# Side-chain swaps in a minibinder for an AsnC-type protein

A phenylalanine on a strand is the only aromatic residue in the binding site of our target, a bacterial HTH asnC-type domain-containing protein. Near it lie threonines on the same strand and a helix bearing both charged and hydrophobic side chains. All structures and binding outcomes here are computed rather than measured, and they may be mistaken.

Target sequence: MSAIDEFDARILRQLEMSGRMSWAELSSEVHLSPTAVADRVRRMEREGIIRRYRADVDPAAYGRTTRAVIEVGLIAGAHAEEFEERLRTRAEIAFAAYVTGSSDYSLQCDCEGSDGLDALVRWLRADPAVARTETRFILRVVREGADKC

Starting minibinder, 92 residues: NAIEHLGRELVKLLKIIAREAVDYRDEESFKRNYKKFKDQFAEMADKYAGKKEAERVKKEFNKNMKKVEKQFKKDFKKEEKRRARESGGNHN

Structure prediction before any mutation:
Amino acid sequence: MSAIDEFDARILRQLEMSGRMSWAELSSEVHLSPTAVADRVRRMEREGIIRRYRADVDPAAYGRTTRAVIEVGLIAGAHAEEFEERLRTRAEIAFAAYVTGSSDYSLQCDCEGSDGLDALVRWLRADPAVARTETRFILRVVREGADKC
Amino acid sequence: NAIEHLGRELVKLLKIIAREAVDYRDEESFKRNYKKFKDQFAEMADKYAGKKEAERVKKEFNKNMKKVEKQFKKDFKKEEKRRARESGGNHN
């Protein structure tokens, strides 16, 4: 089932906080030789436990300072896979999920000001699969990501 | 200035919410968000502007918010009349 042990878990926690840690730094943190750390990291990469490395970029660097959650309801009989593929074409959509509740999808969006959000909402509402949208502006972020140590 | 820009942006964002509230005939959603936006701007103005400037920018913001509310009430009544004709036609 799970292919990780306690040492693997400690390595993963360190890499989640700093993906550029050296083998020497990881070795020191988890009390394994650098060779043992390297072997474990390479195995976890091969096995897909570590899926990829990427930068955690502030959307404001791209001018996307207006953040919203958009709940989307589809019309009855809409082809969900085609709608989902269209969602993937919009860079403003940072997260999209098929959800339970009164909506079908929940989207997290980062847009270029209120005009950018307006354009995205209009684009969604013009989609033939979409019956309704509910736009919820994020006025304040209380917690974001895994920022704890 | 930054607080005036925030005010203009919030007014534009309320217009997006207003359009959705008209389409879905959800007057309470508009009223709830209107209050939330008004309270949020007042808090930001008080926190980041001096007393005199905060009063000035809140007055301007509230003026623009009232314009959105007036337009919302007009659009909402029009939509209610349109929907009533559709329902009445089914019973007539």
């Amino acid at each position: 089932m799970s292919a990780i042990d306690e040492f693997d878990a400690r390595i993963l926690r360190q890499l989640e906080m700093s993906g550029r840690m050296s083998w020497a730094e990881l070795s020191s943190e988890v009390h394994l030789s650098p060779t043992a750390v390297a072997d474990r990291v390479r195995r976890m990469e091969r096995e897909g436990i570590i899926r990829r490395y990427r930068a955690d970029v502030d959307p404001a660097a791209y001018g996307r300072t207006t953040r919203a959650v958009i709940e989307v309801g589809l019309i009855a009989g809409a082809h969900a896979e085609e709608f989902e593929e269209r969602l993937r074409t919009r860079a403003e959509i940072a997260f999209a999920a098929y959800v339970t509740g009164s909506s079908d999808y929940s989207l997290q969006c980062d847009c270029e000001g209120s005009d950018g959000l307006d354009a995205l909402v209009r684009w969604l509402r013009a989609d033939p699969a979409v019956a309704r949208t509910e736009t919820r502006f994020i006025l304040r972020v209380v917690r974001e990501g895994a920022d704890k140590c | 200035n930054a607080i005036e820009h925030l005010g203009r942006e919030l007014v534009k964002l309320l217009k997006i919410i207003a359009r959705e509230a008209v389409d879905y005939r959800d007057e309470e959603s508009f009223k709830r968000n209107y209050k939330k936006f008004k309270d949020q701007f007042a808090e930001m103005a008080d926190k980041y502007a001096g007393k005199k400037e905060a009063e000035r920018v809140k007055k301007e913001f509230n003026k623009n918010m009232k314009k959105v509310e007036k337009q919302f009430k007009k659009d909402f009544k029009k939509e209610e009349k349109r929907r009533a004709r559709e329902s009445g036609g089914n019973h007539n």

The binder lays its first helix across this site, while its second helix also reaches that phenylalanine, target Phe137. Each variant is compared with the parent sequence, meaning the best design so far.

## Glu20Tyr

Binder Glu20, on the first helix, hydrogen-bonds to target Thr133 and Thr135, including the latter's backbone, and rests against Glu134. In the Glu20Tyr mutant, predicted binding is greatly diminished. No reliable bound arrangement emerges, perhaps because a bulky ring cannot reproduce the carboxylate's hydrogen bonds.

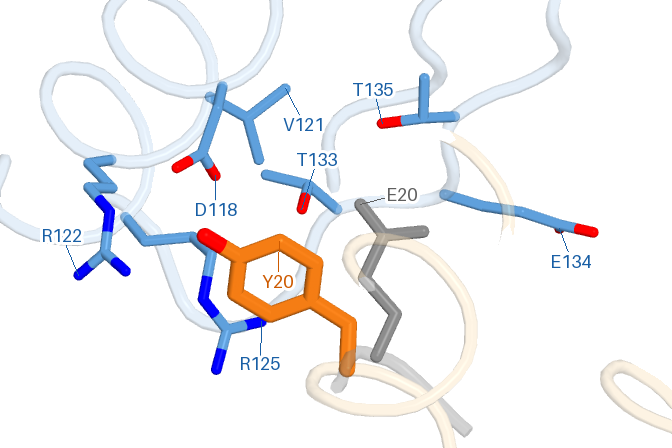
Glu20Tyr, with the old side chain gray, the new one orange, and target residues including Thr133 and Thr135 blue. In every panel, a dashed line is a polar contact in that particular model; the text counts only contacts that most of the models share.

## Glu20His

Histidine offers a smaller, polar ring in place of the same threonine-bonded glutamate. If the binder takes on Glu20His, its engagement will likely be severely impaired. Its placement is again uncertain, suggesting that polarity alone is insufficient here.

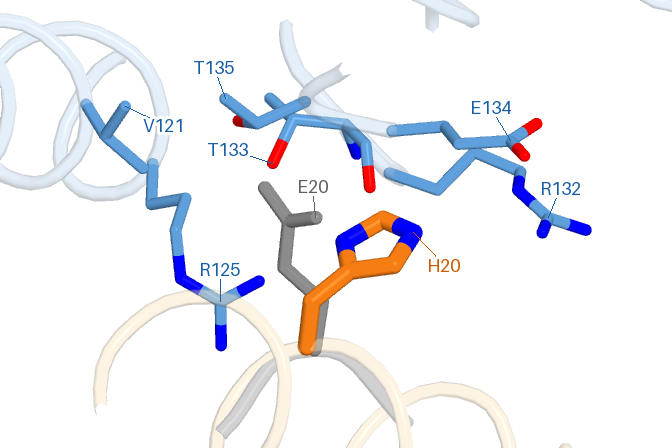
Glu20His, overlaid on the parent's pose, near target Thr133, Glu134 and Thr135.

## Tyr24Gln

Binder Tyr24 ends the first helix, leaning on target Arg132 and hydrogen-bonding to Arg125 and the Thr133 backbone. Swapping in glutamine is expected to leave an about equally good binder. Gln24 only grazes Arg132 and Thr133, but binder Glu20 gains packing against Thr133, which may compensate.

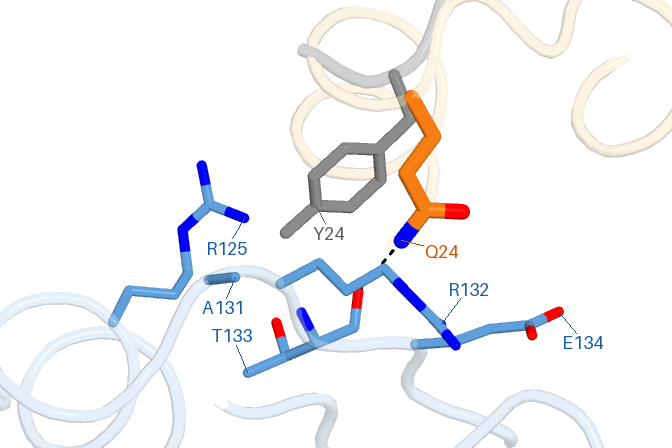
Tyr24Gln beside target Arg125, Arg132 and Thr133.

## Ile17Lys

Binder Ile17, on the first helix, sits against target Phe137. Relative to the parent sequence, Ile17Lys is predicted to strongly disfavor complex formation. The binder finds no dependable placement, plausibly because burying a charge beside this hydrophobic patch is costly.

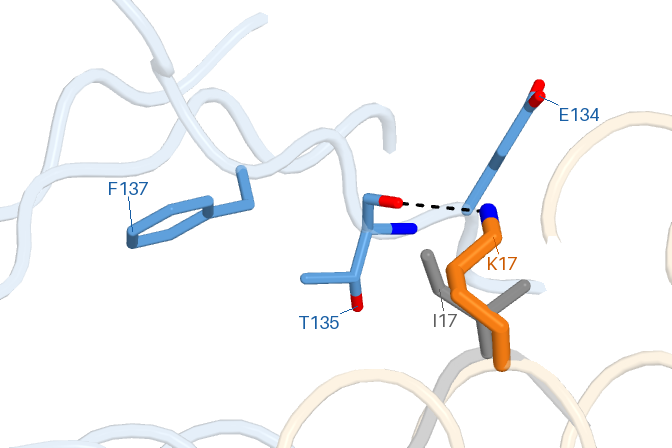
Ile17Lys with target Glu134, Thr135 and Phe137.

## Asp23Trp

Binder Asp23, late in the first helix, forms a salt bridge with target Arg125. In the Asp23Trp mutant, modelled binding is roughly preserved. The indole lies against Arg125, possibly offsetting both the missing bridge and a lost contact between binder Ile16 and target Thr135.

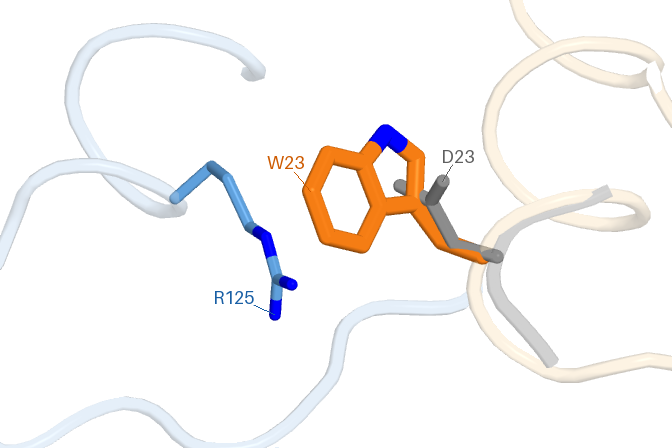
Asp23Trp next to target Arg125.

## Asp23Gln

This swap replaces the same salt-bridging aspartate with a neutral amide. With Asp23Gln, engagement will likely be impaired. Gln23 hydrogen-bonds to target Arg125, while binder Tyr24 loses its own bond to that arginine. An amide apparently offers less here than a charge or a broad ring.

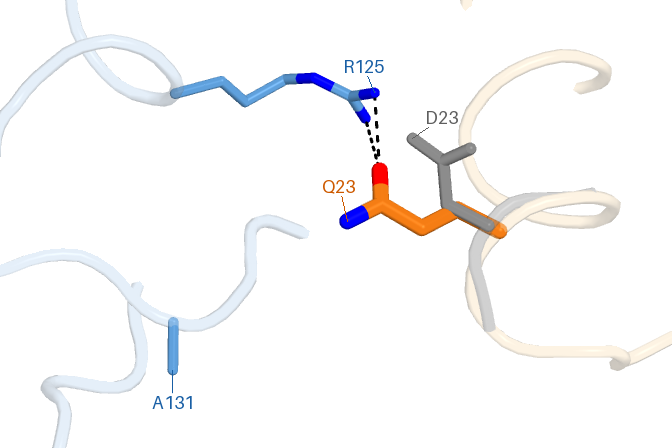
Asp23Gln with target Arg125 and Ala131.

## Leu14Ile

Binder Leu14, on the first helix, only brushes target Phe137. Swapping in isoleucine leaves predicted affinity about the same. Ile14 makes no lasting target contact, so this position seems peripheral.

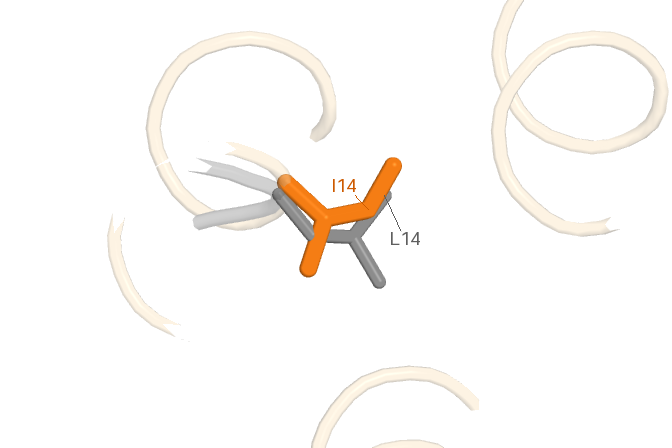
Leu14Ile, with no target residue near enough to draw.

## Leu13Pro

Neighboring binder Leu13 nestles against target Ser114 and Phe137. Leu13Pro seems to leave modelled complex formation largely unaffected. Proline retains the Phe137 contact; binder Glu9 loses its bonds to Ser114, while binder Gln40 gains one to target Arg140. These changes may cancel, although proline usually strains a helix.

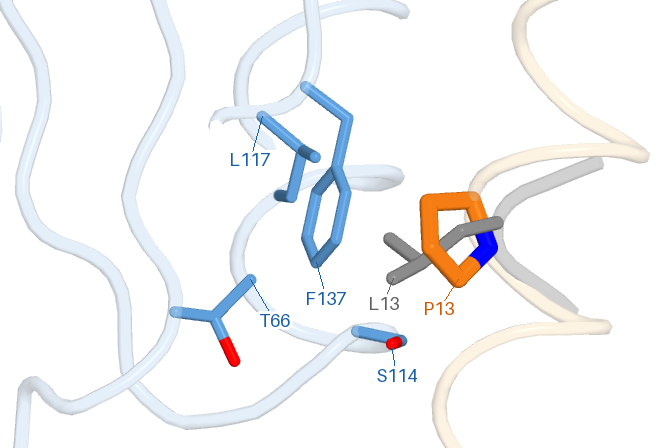
Leu13Pro among target Thr66, Ser114, Leu117 and Phe137.

## Glu20Pro

Here proline replaces the binder glutamate that bonds to target Thr133 and Thr135. The mutant's computed binding is sharply diminished. No trustworthy pose results, probably reflecting the missing carboxylate and perhaps a distorted helix.

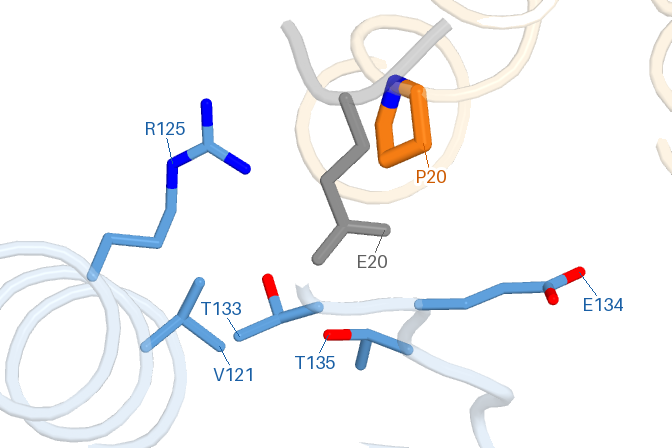
Glu20Pro facing target Thr133, Glu134 and Thr135.

## Tyr24Asn

Binder Tyr24 still contacts target Arg125, Arg132 and Thr133, since no swap has been kept. If the binder takes on Tyr24Asn, its engagement will likely be enhanced, and this variant becomes the parent sequence.

Asn24 gives up Arg125 but retains the Arg132 contact and the Thr133 backbone bond. Binder Glu20 gains packing on Thr133, while binder Ile16 loses Thr135. The short amide may leave Glu20 room while making a backbone bond that glutamine misses.

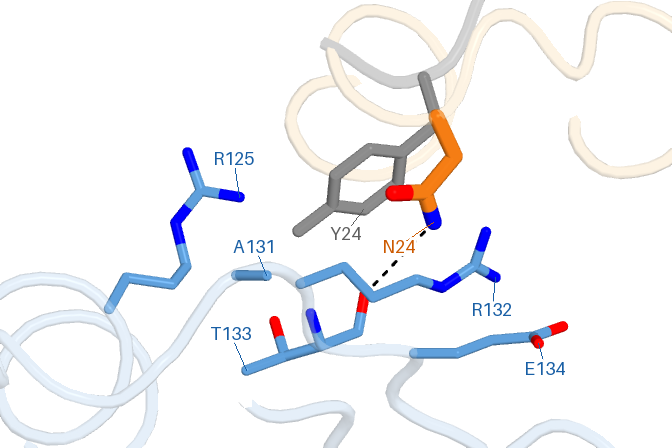
Tyr24Asn beside target Arg125, Arg132 and Thr133.

## Asn24Trp

The binder's new Asn24 touches target Arg132 and bonds to the Thr133 backbone. Swapping in tryptophan is expected to leave a weaker binder. Trp24 keeps both interactions and adds packing against Thr133, so the contacts do not explain the decline.

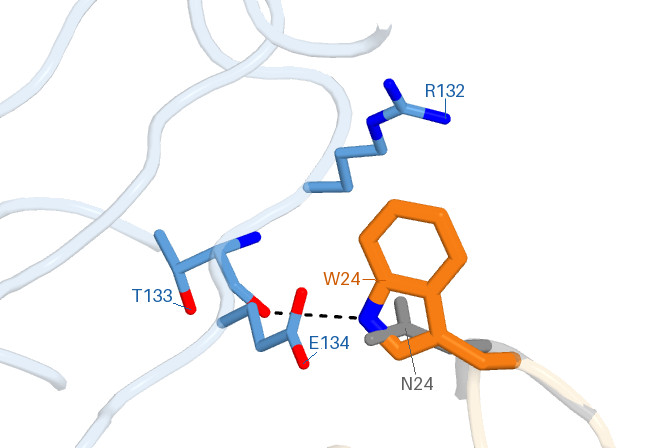
Asn24Trp with target Arg132, Thr133 and Glu134.

## Gln40Tyr

Binder Gln40, on the second helix, scarcely reaches target loop residues Leu139 and Arg140. Relative to the parent sequence, Gln40Tyr is predicted to favor complex formation, and it is carried forward. Both Tyr40 and binder Lys36 now press against Leu139, probably shielding more of its hydrophobic surface from water.

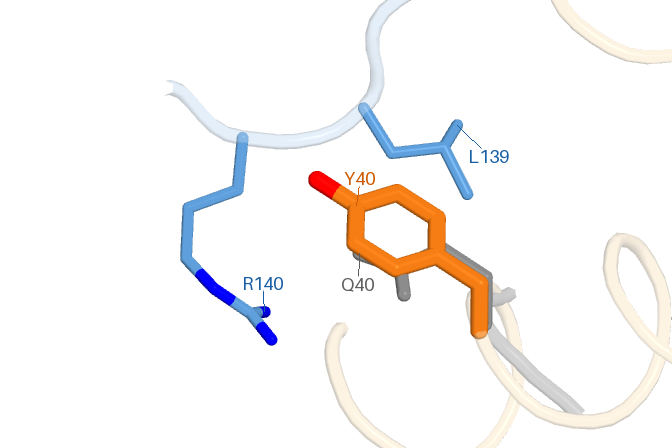
Gln40Tyr near target Leu139 and Arg140.

## Arg25Leu

Binder Arg25 occupies a loop and has no persistent target contact. In the Arg25Leu mutant, computed binding is essentially preserved. Leucine also stays clear of the target. Binder Asp26 is no longer close to the like-charged target Glu134, but any relief appears minor, and the swap is not kept.

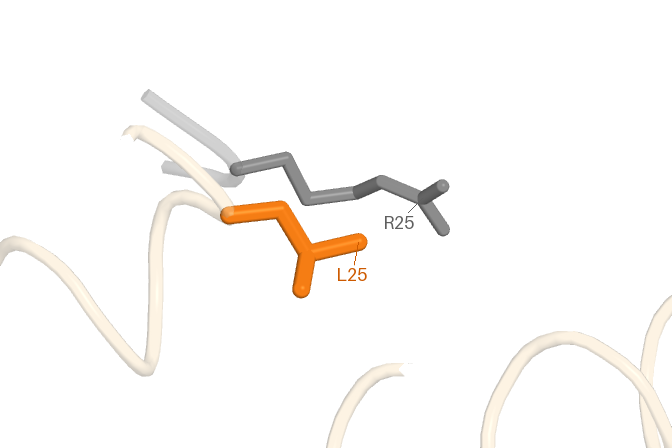
Arg25Leu, with no target residue within drawing range.

## Glu20Ser

Binder Glu20 now lies along target Thr133, Glu134 and Thr135, bonding to both threonines. With Glu20Ser, engagement will likely be greatly impaired. Serine merely skims these residues, and packing loosens elsewhere, including between binder Ile16 and target Val121. Its hydroxyl seems too short-reaching to replace the carboxylate.

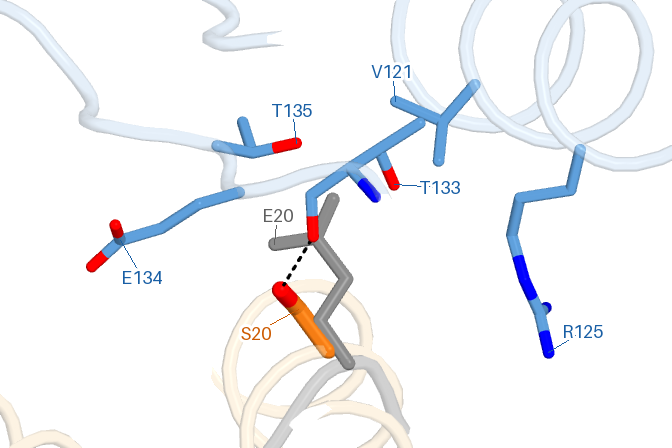
Glu20Ser opposite target Val121, Thr133, Glu134 and Thr135.

## Ile17Ala

In the current parent sequence, binder Ile17 makes only glancing contact with target Thr135. Swapping in alanine is predicted to give a stronger binder, so it is retained.

Ala17 and binder Ile16 both settle against target Phe137, although binder Leu10 loses it. Binder Phe37 reaches target Leu139, and Tyr40 bonds to that leucine's backbone. A small nonpolar group may let both helices seat more closely, as a long, charged lysine would not.

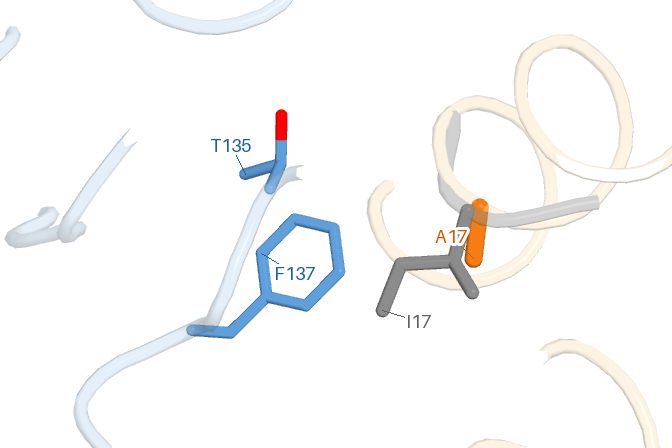
Ile17Ala beside target Thr135 and Phe137.

## Ile16Met

Binder Ile16, on the first helix, fits among target Leu117, Asp118, Val121 and Phe137. Ile16Met seems to disfavor modelled complex formation. Methionine touches the same residues, but binder Lys36 loses target Leu139. The flexible chain may cost more to immobilize than branched isoleucine.

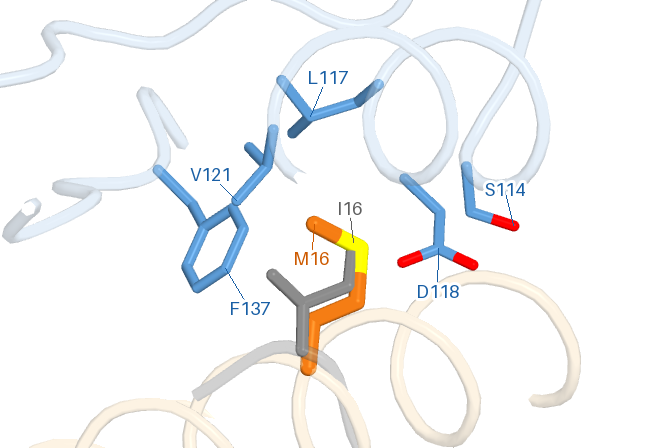
Ile16Met among target Leu117, Asp118, Val121 and Phe137.

## Glu9Asp

Binder Glu9, early in the first helix, hydrogen-bonds to the side chain and backbone of target Ser114. In the Glu9Asp mutant, predicted binding is diminished. Aspartate keeps the charge but hardly reaches the serine, suggesting that the extra methylene matters.

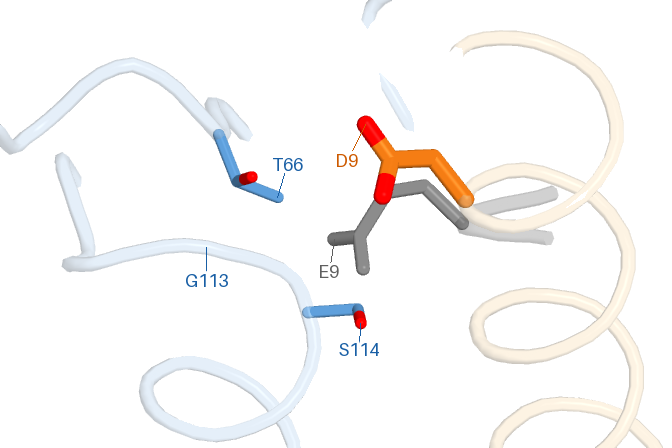
Glu9Asp near target Thr66, Gly113 and Ser114.

## Ile17Ala, Tyr24Asn and Gln40Tyr together

The best design combines these three swaps. It is predicted to bind far better than the start, with a confidently modelled interface.

Final sequence: NAIEHLGRELVKLLKIAAREAVDNRDEESFKRNYKKFKDYFAEMADKYAGKKEAERVKKEFNKNMKKVEKQFKKDFKKEEKRRARESGGNHN

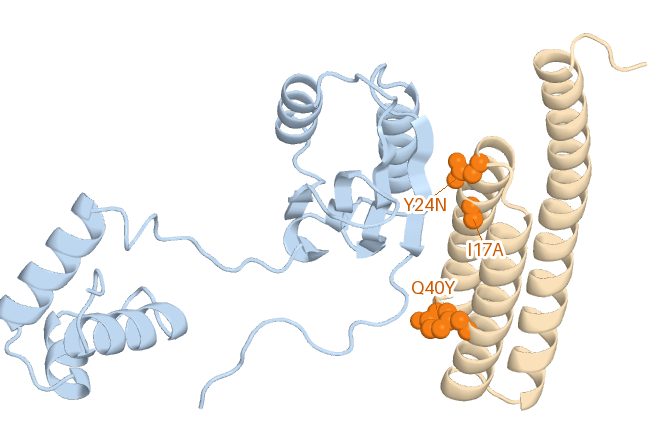
The final complex, with the target pale blue, the binder pale orange, and the Ile17Ala, Tyr24Asn and Gln40Tyr side chains as orange spheres.

## What this target wants from a binder

Above all, the predictions favor glutamate at binder position 20, bonded to target Thr133 and Thr135. They also favor glutamate's reach at position 9, facing target Ser114, and a compact asparagine at 24 for the Thr133 backbone. Target Arg125 accepts aspartate or tryptophan at binder position 23. Binder Lys12 and Arg19 form salt bridges with target Asp115 and Asp118, though neither is varied here.

For hydrophobic packing, the predictions favor isoleucine at binder position 16 between the target's helix and strand, alanine at 17 against Phe137, and tyrosine at 40 over Leu139, with binder Phe37 touching both of those residues. Binder positions 13, 14 and 25 tolerate the swaps tried.

The predictions argue against aspartate at 9, methionine at 16, glutamine at 23 and tryptophan at 24, and most strongly against placing lysine at 17 or giving up Glu20.